# Reading a Minibinder Interface, Swap by Swap

The target is an MmcQ/YjbR family DNA-binding protein from Brevundimonas; the stretch used here may be only one domain of it. The binder is a 94-residue minibinder.

Target sequence: MTKDEVDALIMALPGAEHSTAYGQPCWRIAGKFLTRLRAEDDSLALDVGSIERRDMLVEVDPEVFHITDHYRPYAYALIRIERVDPDWLKAELASRWRKVALAKLRKAHPEMAEAG

Starting binder sequence: QRRLSAAGQRRLRELYEAFRELVRRQSRSGKSLSRSEQRRALREMGLSRIAVNFLIEIIAKNGGDPDAFIDATVEFFPGSLKKKDSFREELRRQ

In silico complex, binder last:
Amino acid sequence: MTKDEVDALIMALPGAEHSTAYGQPCWRIAGKFLTRLRAEDDSLALDVGSIERRDMLVEVDPEVFHITDHYRPYAYALIRIERVDPDWLKAELASRWRKVALAKLRKAHPEMAEAG
Amino acid sequence: QRRLSAAGQRRLRELYEAFRELVRRQSRSGKSLSRSEQRRALREMGLSRIAVNFLIEIIAKNGGDPDAFIDATVEFFPGSLKKKDSFREELRRQ
Repeated sequence: MTKDEVDALIMALPGAEHSTAYGQPCWRIAGKFLTRLRAEDDSLALDVGSIERRDMLVEVDPEVFHITDHYRPYAYALIRIERVDPDWLKAELASRWRKVALAKLRKAHPEMAEAG
Repeated sequence: QRRLSAAGQRRLRELYEAFRELVRRQSRSGKSLSRSEQRRALREMGLSRIAVNFLIEIIAKNGGDPDAFIDATVEFFPGSLKKKDSFREELRRQ
């Protein structure tokens, strides 16, 4: 995916906004940090729910998923935008949105709920 | 259209083949291997520590059921496995 395609995908999430964190560009969901694009390697830094899931993503598809030592103690994966499947990324961003968005925002957007 | 990379698909197939080989070894021996024995066998097949841990947990939780491997894999890569039944058939054919 291109940078513009990634931006369009993220900005389609309810409450998504361009912002900064520690002086670097990022995306937030109604003020809450979502993800950022690393300039060093064009990778999204995204919380994928658990260290175990992060480790298996990196193990199975290291062309797409990686980490540096900084991220090792956290449930973050570094996701190379040039390699990632857009459908996978869309589903993962929606999953992260459901965890980041406050209850008021989630209630306003029932279309974002995971099918039961 | 879009799925796991070609390398990622090969890697999942390699994990599945190792899973099936371990299950076959347990069936031929007539007993369940210990966690130590399972770990050693999978490491001898060339799997990383992370892949070994993944497969051992599937077996501990569900036994040697091929559907347990597929279900665990779909949980990790939900958007990339568009047709669960088609993926299941592809793995069995291999």

The site on the target mixes grease with negative charge. Its helices supply E52, R53, D55, M56, L57, E59, V60, D87 and W88, and its loops supply S50, D61, E63, V64, F65, R83 and D85. So M56, L57, V60 and W88 offer nonpolar surface, while many of their neighbors are acids.

Every structure and every verdict below is computed, not measured at the bench. Each candidate is compared with the parent, the best design so far, and replaces it only if it is predicted to do better. For the starting parent, the modelling does not settle on a way of sitting on the target.

## 1. L12Y + F54D + F77Y

If I introduce L12Y in helix 1, F54D in helix 3 and F77Y in a loop of the binder, does binding go down? Yes, it is predicted to drop, so the parent stays. Neither design has a reliable pose, so there are no contacts to explain the result. F54D trades an aromatic ring for a negative charge, while the other two swaps add hydroxyl-bearing rings, but the three came together and none can be blamed alone.

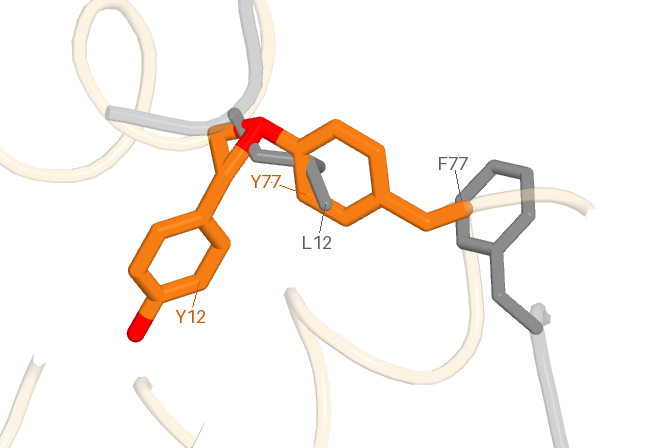
Close-up of L12Y and F77Y, with the old side chains in gray and the new ones in orange; no target residue (these would be blue) is close enough to be drawn. Dashes in these pictures mark polar contacts in a single prediction; only those that persist from model to model count as bonds in the text.

## 2. L12H + E75D + F77A

Should L12H + E75D + F77A, in helix 1, helix 4 and a loop of the binder, be considered a gain-of-binding variant? No, it is predicted to lose binding, and the parent is kept. Again no dependable pose exists before or after. L12H swaps a greasy side chain for a more polar one, E75D shortens an acid, and F77A removes a whole ring. Which of these matters cannot be told from the trio.

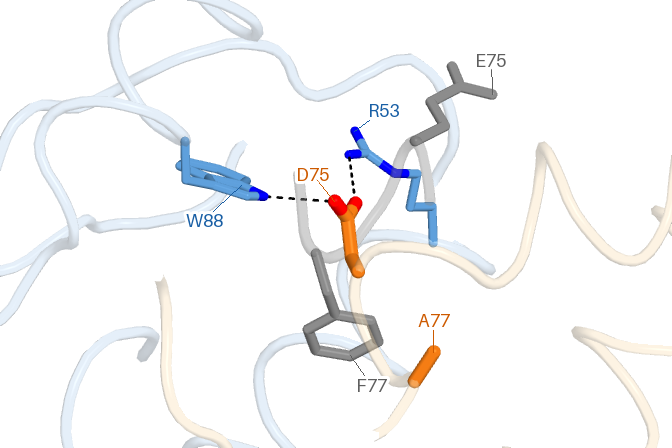
Close-up of E75D and F77A, with R53 and W88 of the target.

## 3. R3Q + F54K + F77M

Describe how the R3Q + F54K + F77M variant binds the target compared with the parent. It is predicted to bind more weakly, so the parent remains. R3Q removes a positive charge near the binder's start, F54K puts a charge in place of a ring in helix 3, and F77M replaces a loop ring with a flexible nonpolar chain. With no trustworthy pose on either side, the contacts leave the loss unexplained.

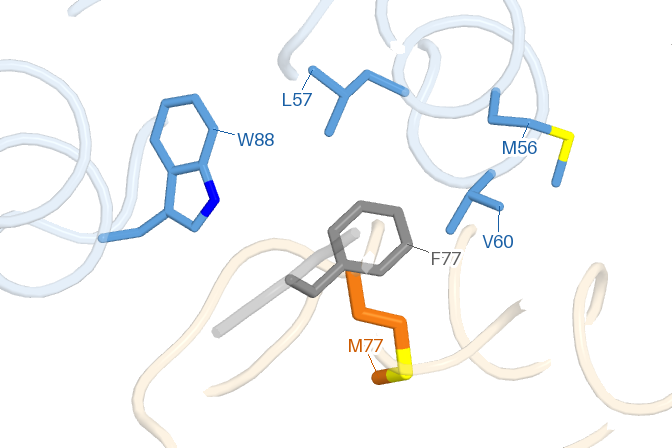
Close-up of F77M, with M56, L57, V60 and W88 of the target.

## 4. G8N

Is the G8N variant, changed in the binder's helix 1, a weaker or stronger partner for the target? Weaker, by prediction, and the parent holds its place. The swap gives a residue with no side chain a polar amide. This time a single edit carries the result, but the pose is still unsettled for both designs, so what the amide does at the interface stays open.

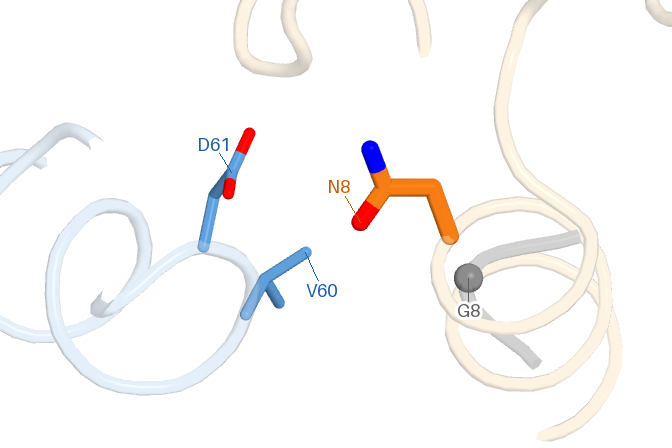
Close-up of G8N, with V60 and D61 of the target.

## 5. I50M

Assess whether I50M, in the binder's helix 3, is likely to gain or lose affinity for the target. It is likely to lose affinity, according to the model, and the parent goes forward unchanged. Both side chains are nonpolar, but methionine is longer and unbranched. That difference in shape may matter, though without a settled pose there is no contact to confirm it.

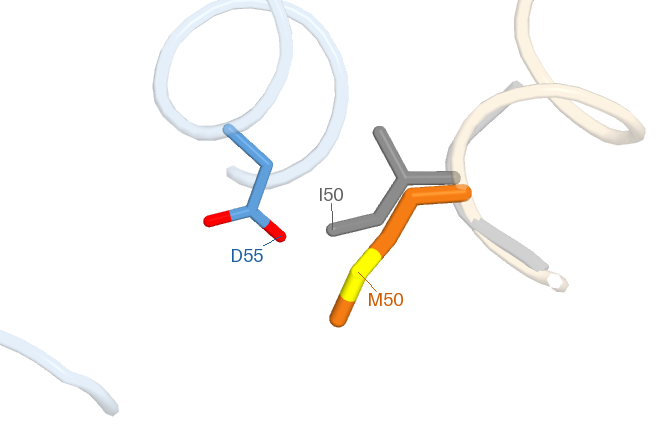
Close-up of I50M, with D55 of the target.

## 6. F76L

So if I introduce F76L in the binder's helix 4, does binding go down? No, it is predicted to go up, and by a large margin; F76L becomes the new parent. The parent's F76 had no reliable placement. Now L76 rests against the target's M56 and L57, and its backbone hydrogen-bonds to R53 and W88. A likely reason is size: the smaller leucine may suit this nonpolar spot better than a bulky ring.

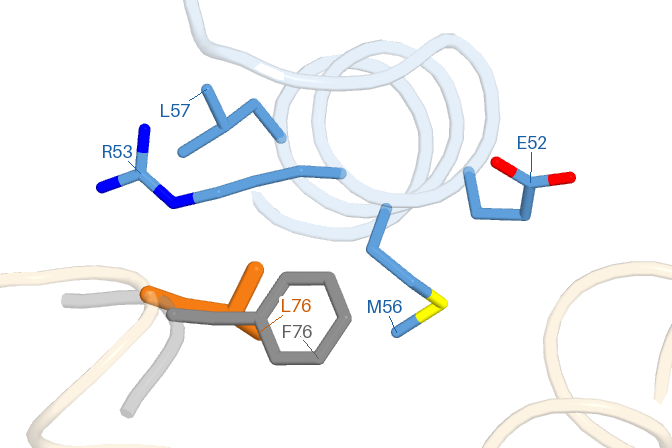
Close-up of F76L, with E52, R53, M56 and L57 of the target.

## 7. F77H

Should F77H, next door in the binder's loop, be considered a gain-of-binding variant? No, it is predicted to lose a great deal of binding, and the L76 parent stays. In that parent, F77 lies against the target's L57, V60 and W88; H77 keeps only faint contact with R53 and W88. Binder R3 also loses its salt bridge to D87, and I50 its contact with M56. New contacts from L4, S5 and P78 do not make up for this. Histidine is smaller and more polar than phenylalanine, which probably suits a greasy patch less well.

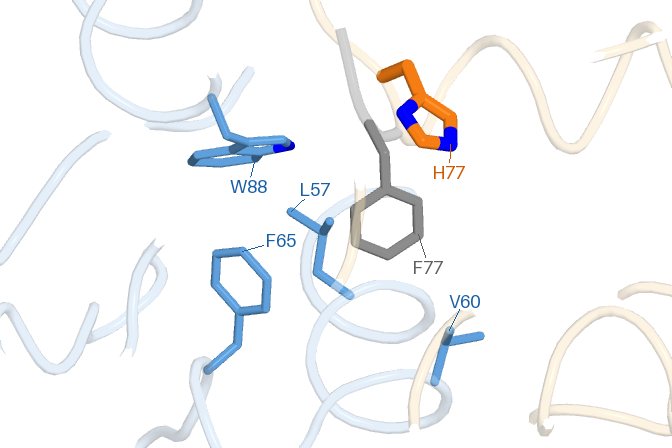
Close-up of F77H, with L57, V60, F65 and W88 of the target.

## 8. G8N

Describe how the G8N variant binds the target compared with the parent, now that the parent carries L76. It is predicted to bind more weakly, as the same swap did in the starting design, and it is not kept. G8 has only a slight contact with the target's V60. N8 gains a hydrogen bond to D61, yet binder R3 loses its salt bridge to D85 and S5 its hydrogen bond to D61. The likely lesson is that one new polar contact does not repay a lost charge pair.

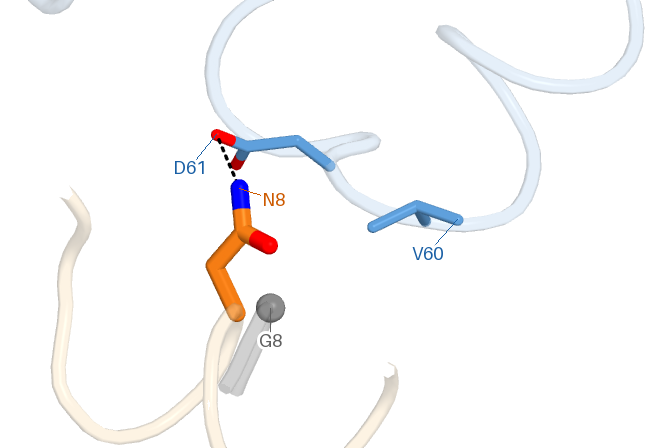
Close-up of G8N in the L76 parent, with V60 and D61 of the target.

## 9. F77W

Is the F77W variant a weaker or stronger partner for the target? Much weaker, the prediction says, so F77 stays. Oddly, W77 touches the same three target residues as F77 did: L57, V60 and W88. The losses are elsewhere, where binder R3 lets go of D85 and D87 and L76 leaves L57. Tryptophan is larger, and its extra bulk may disturb the neighboring contacts.

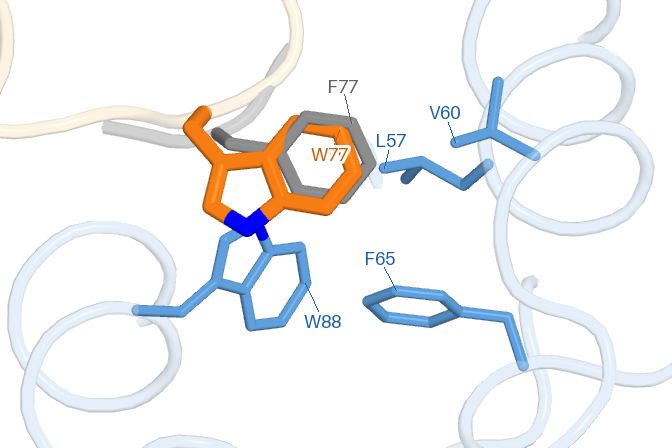
Close-up of F77W, with L57, V60, F65 and W88 of the target.

## 10. R3F

Assess whether R3F, in the loop that opens the binder, is likely to gain or lose affinity for the target. It is likely to lose affinity in this model, and the parent is retained. R3 forms salt bridges with the target's D85 and D87; F3 packs against W88 instead. Binder R11 also gives up its salt bridge to E59, while L4, S5 and R11 pick up other contacts. An uncharged ring cannot pair with acids, which plausibly accounts for much of the loss.

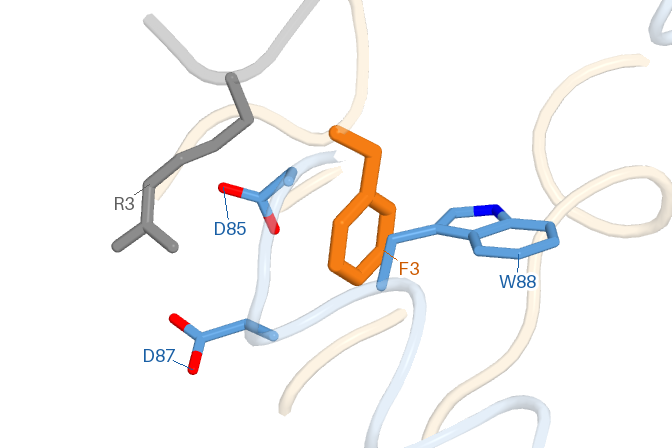
Close-up of R3F, with D85, D87 and W88 of the target.

## 11. K61E

So if I introduce K61E in the binder's helix 3, does binding go down? Yes, it is predicted to drop sharply, and the parent stands. K61 has no lasting contact with the target, and with E61 the pose itself is no longer reliable. The swap reverses a charge, but the contacts do not show why that should cost so much.

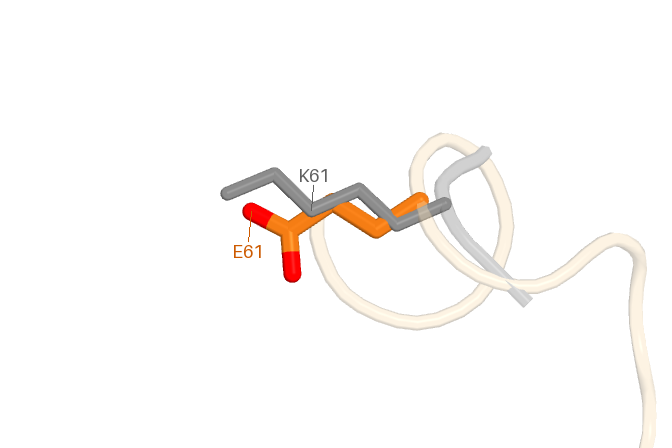
Close-up of K61E, with the variant laid onto the earlier design's pose; no target residue is close enough to be drawn.

## 12. R43E

Should R43E, another charge reversal, this time in the binder's helix 2, be considered a gain-of-binding variant? No, binding is predicted to be about neutral, and the parent is left as it is. Neither R43 nor E43 keeps a stable contact with the target. A position away from the interface can probably tolerate such a change, though K61E warns against assuming so.

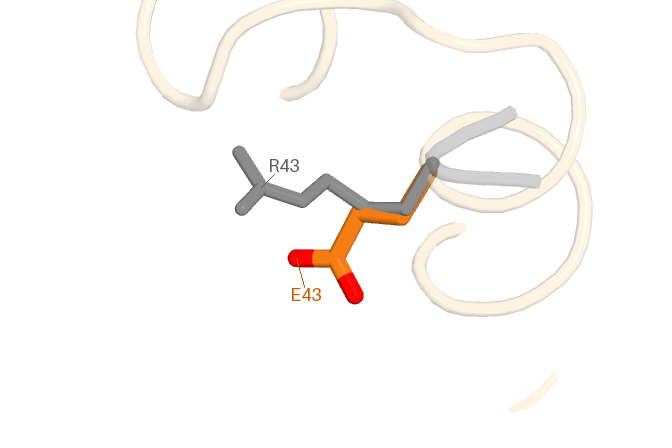
Close-up of R43E; no target residue is close enough to be drawn.

## 13. R11V

Describe how the R11V variant, changed in the binder's helix 1, binds the target compared with the parent. It is predicted to bind far more weakly, so R11 is kept. R11 pairs with the target's E59 through a salt bridge and also lies against V60. With V11 the pose is lost altogether. Valine is short and uncharged, so it cannot answer E59, and that is the likely cost.

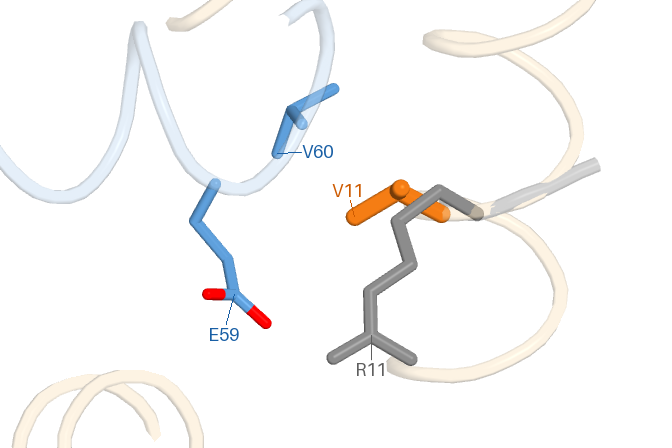
Close-up of R11V, with the variant laid onto the earlier design's pose, and E59 and V60 of the target.

## 14. R11K + A18G + L55V

Is the R11K + A18G + L55V variant, with two swaps in the binder's helix 1 and one in helix 3, a weaker or stronger partner for the target? Stronger, it is predicted, and it becomes the new parent. K11 trades the salt bridge for a hydrogen bond to the backbone of the target's E59, while positions 18 and 55 have no steady contact before or after. The pose shifts: binder R2 gains salt bridges to D61 and E63, L4 reaches V60, and R3 loses D85 and D87. K11 does keep the positive charge, but the credit belongs to the trio, not to any one swap.

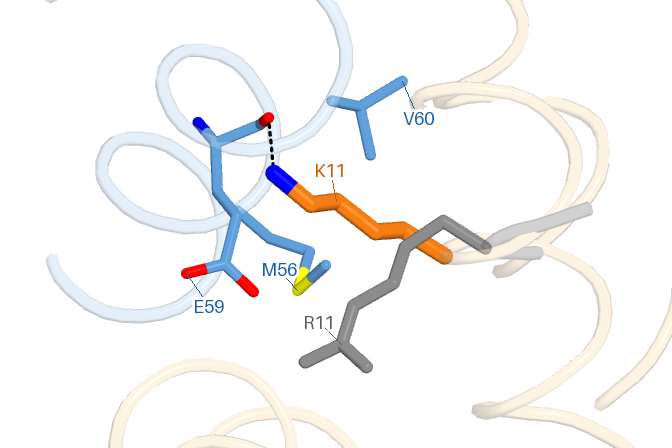
Close-up of R11K, with M56, E59 and V60 of the target.

## 15. K83L + K84R + S86R

Assess whether K83L + K84R + S86R, all in the binder's helix 5, is likely to gain or lose affinity for the target. It is likely to lose a lot of affinity, by the model's reckoning, and the parent is unchanged. None of the three positions steadily touches the target in either design. Yet K11 loses its bond to E59, P78 its contact with D61, and S80 its backbone hydrogen bond to D85. Why these distant swaps have that effect is not clear from the contacts.

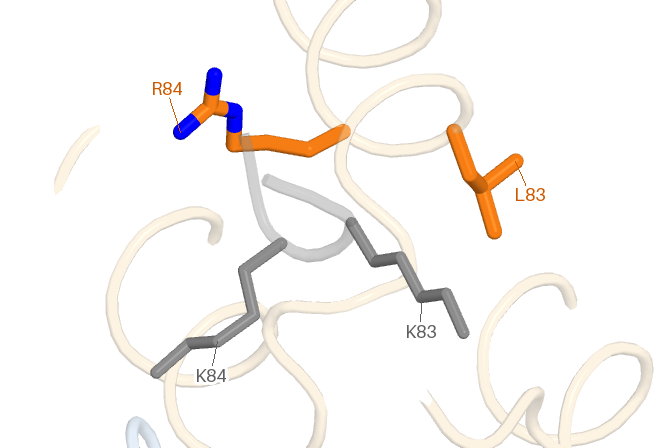
Close-up of K83L and K84R; no target residue is close enough to be drawn.

## 16. I50A

So if I introduce I50A in the binder's helix 3, does binding go down? No, it is predicted to hold about steady, and the parent is not replaced. I50 packs against the target's D55, M56 and E59; the smaller A50 keeps only D55. The contacts lost with the larger side chain apparently contribute little on their own.

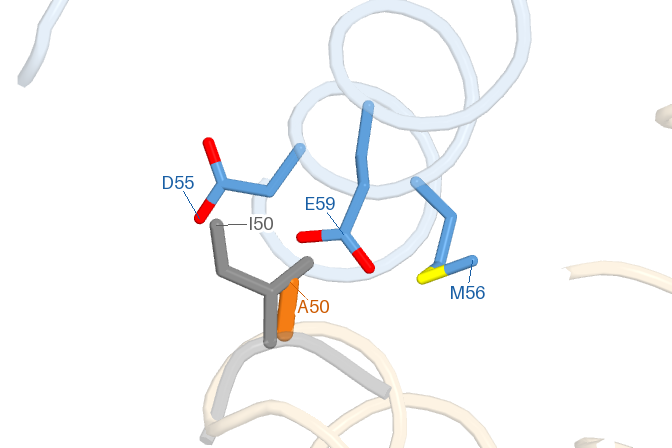
Close-up of I50A, with D55, M56 and E59 of the target.

## What this target wants

The best design is the parent from candidate 14, carrying F76L, R11K, A18G and L55V. It is predicted to bind far better than the start, in a confidently modelled pose.

Final binder sequence: QRRLSAAGQRKLRELYEGFRELVRRQSRSGKSLSRSEQRRALREMGLSRIAVNFVIEIIAKNGGDPDAFIDATVELFPGSLKKKDSFREELRRQ

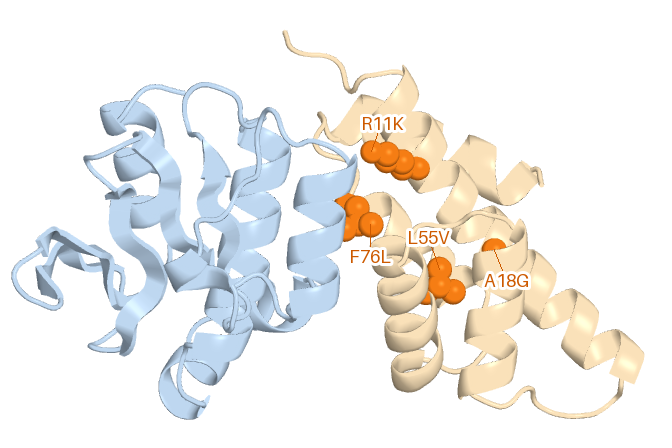
The whole final complex, with the target in pale blue, the binder in pale orange and the side chains that differ from the start as orange spheres.

The predictions favor a nonpolar core. In the final binder, L76 sits on the target's M56 and L57, L12 on V60, L15 and A51 on M56, and F54 on R53 and M56. At position 76, leucine is favored over phenylalanine. At 77, phenylalanine is the safest choice: histidine and tryptophan each do much worse alone, while tyrosine, alanine and methionine were tried only in losing groups. Polar or charged swaps at 12 and 54 also appear only in such groups, so the case against them is weaker. At 50, alanine is tolerated, but methionine lost ground in the starting design.

Around that core, the target's acids call for positive charge. Position 11 should be lysine or arginine to meet E59, not valine. Near the binder's start, R2 pairs with D61 and E63 in the final pose, whereas R3 did that work with D85 and D87 in the earlier one, so arginines at both positions look worth keeping. Binder E57 hydrogen-bonds to S50 but sits close to the like-charged E52, a possible weak point that was never tested.

Backbone hydrogen bonds complete the interface: E75 to R53 and W88, S80 to D85, and L81 to D87. The predictions favor leaving G8 alone, since asparagine lost there in two different parents. They also advise caution away from the interface: K61E and the helix 5 trio were costly without touching the target, although R43E was not.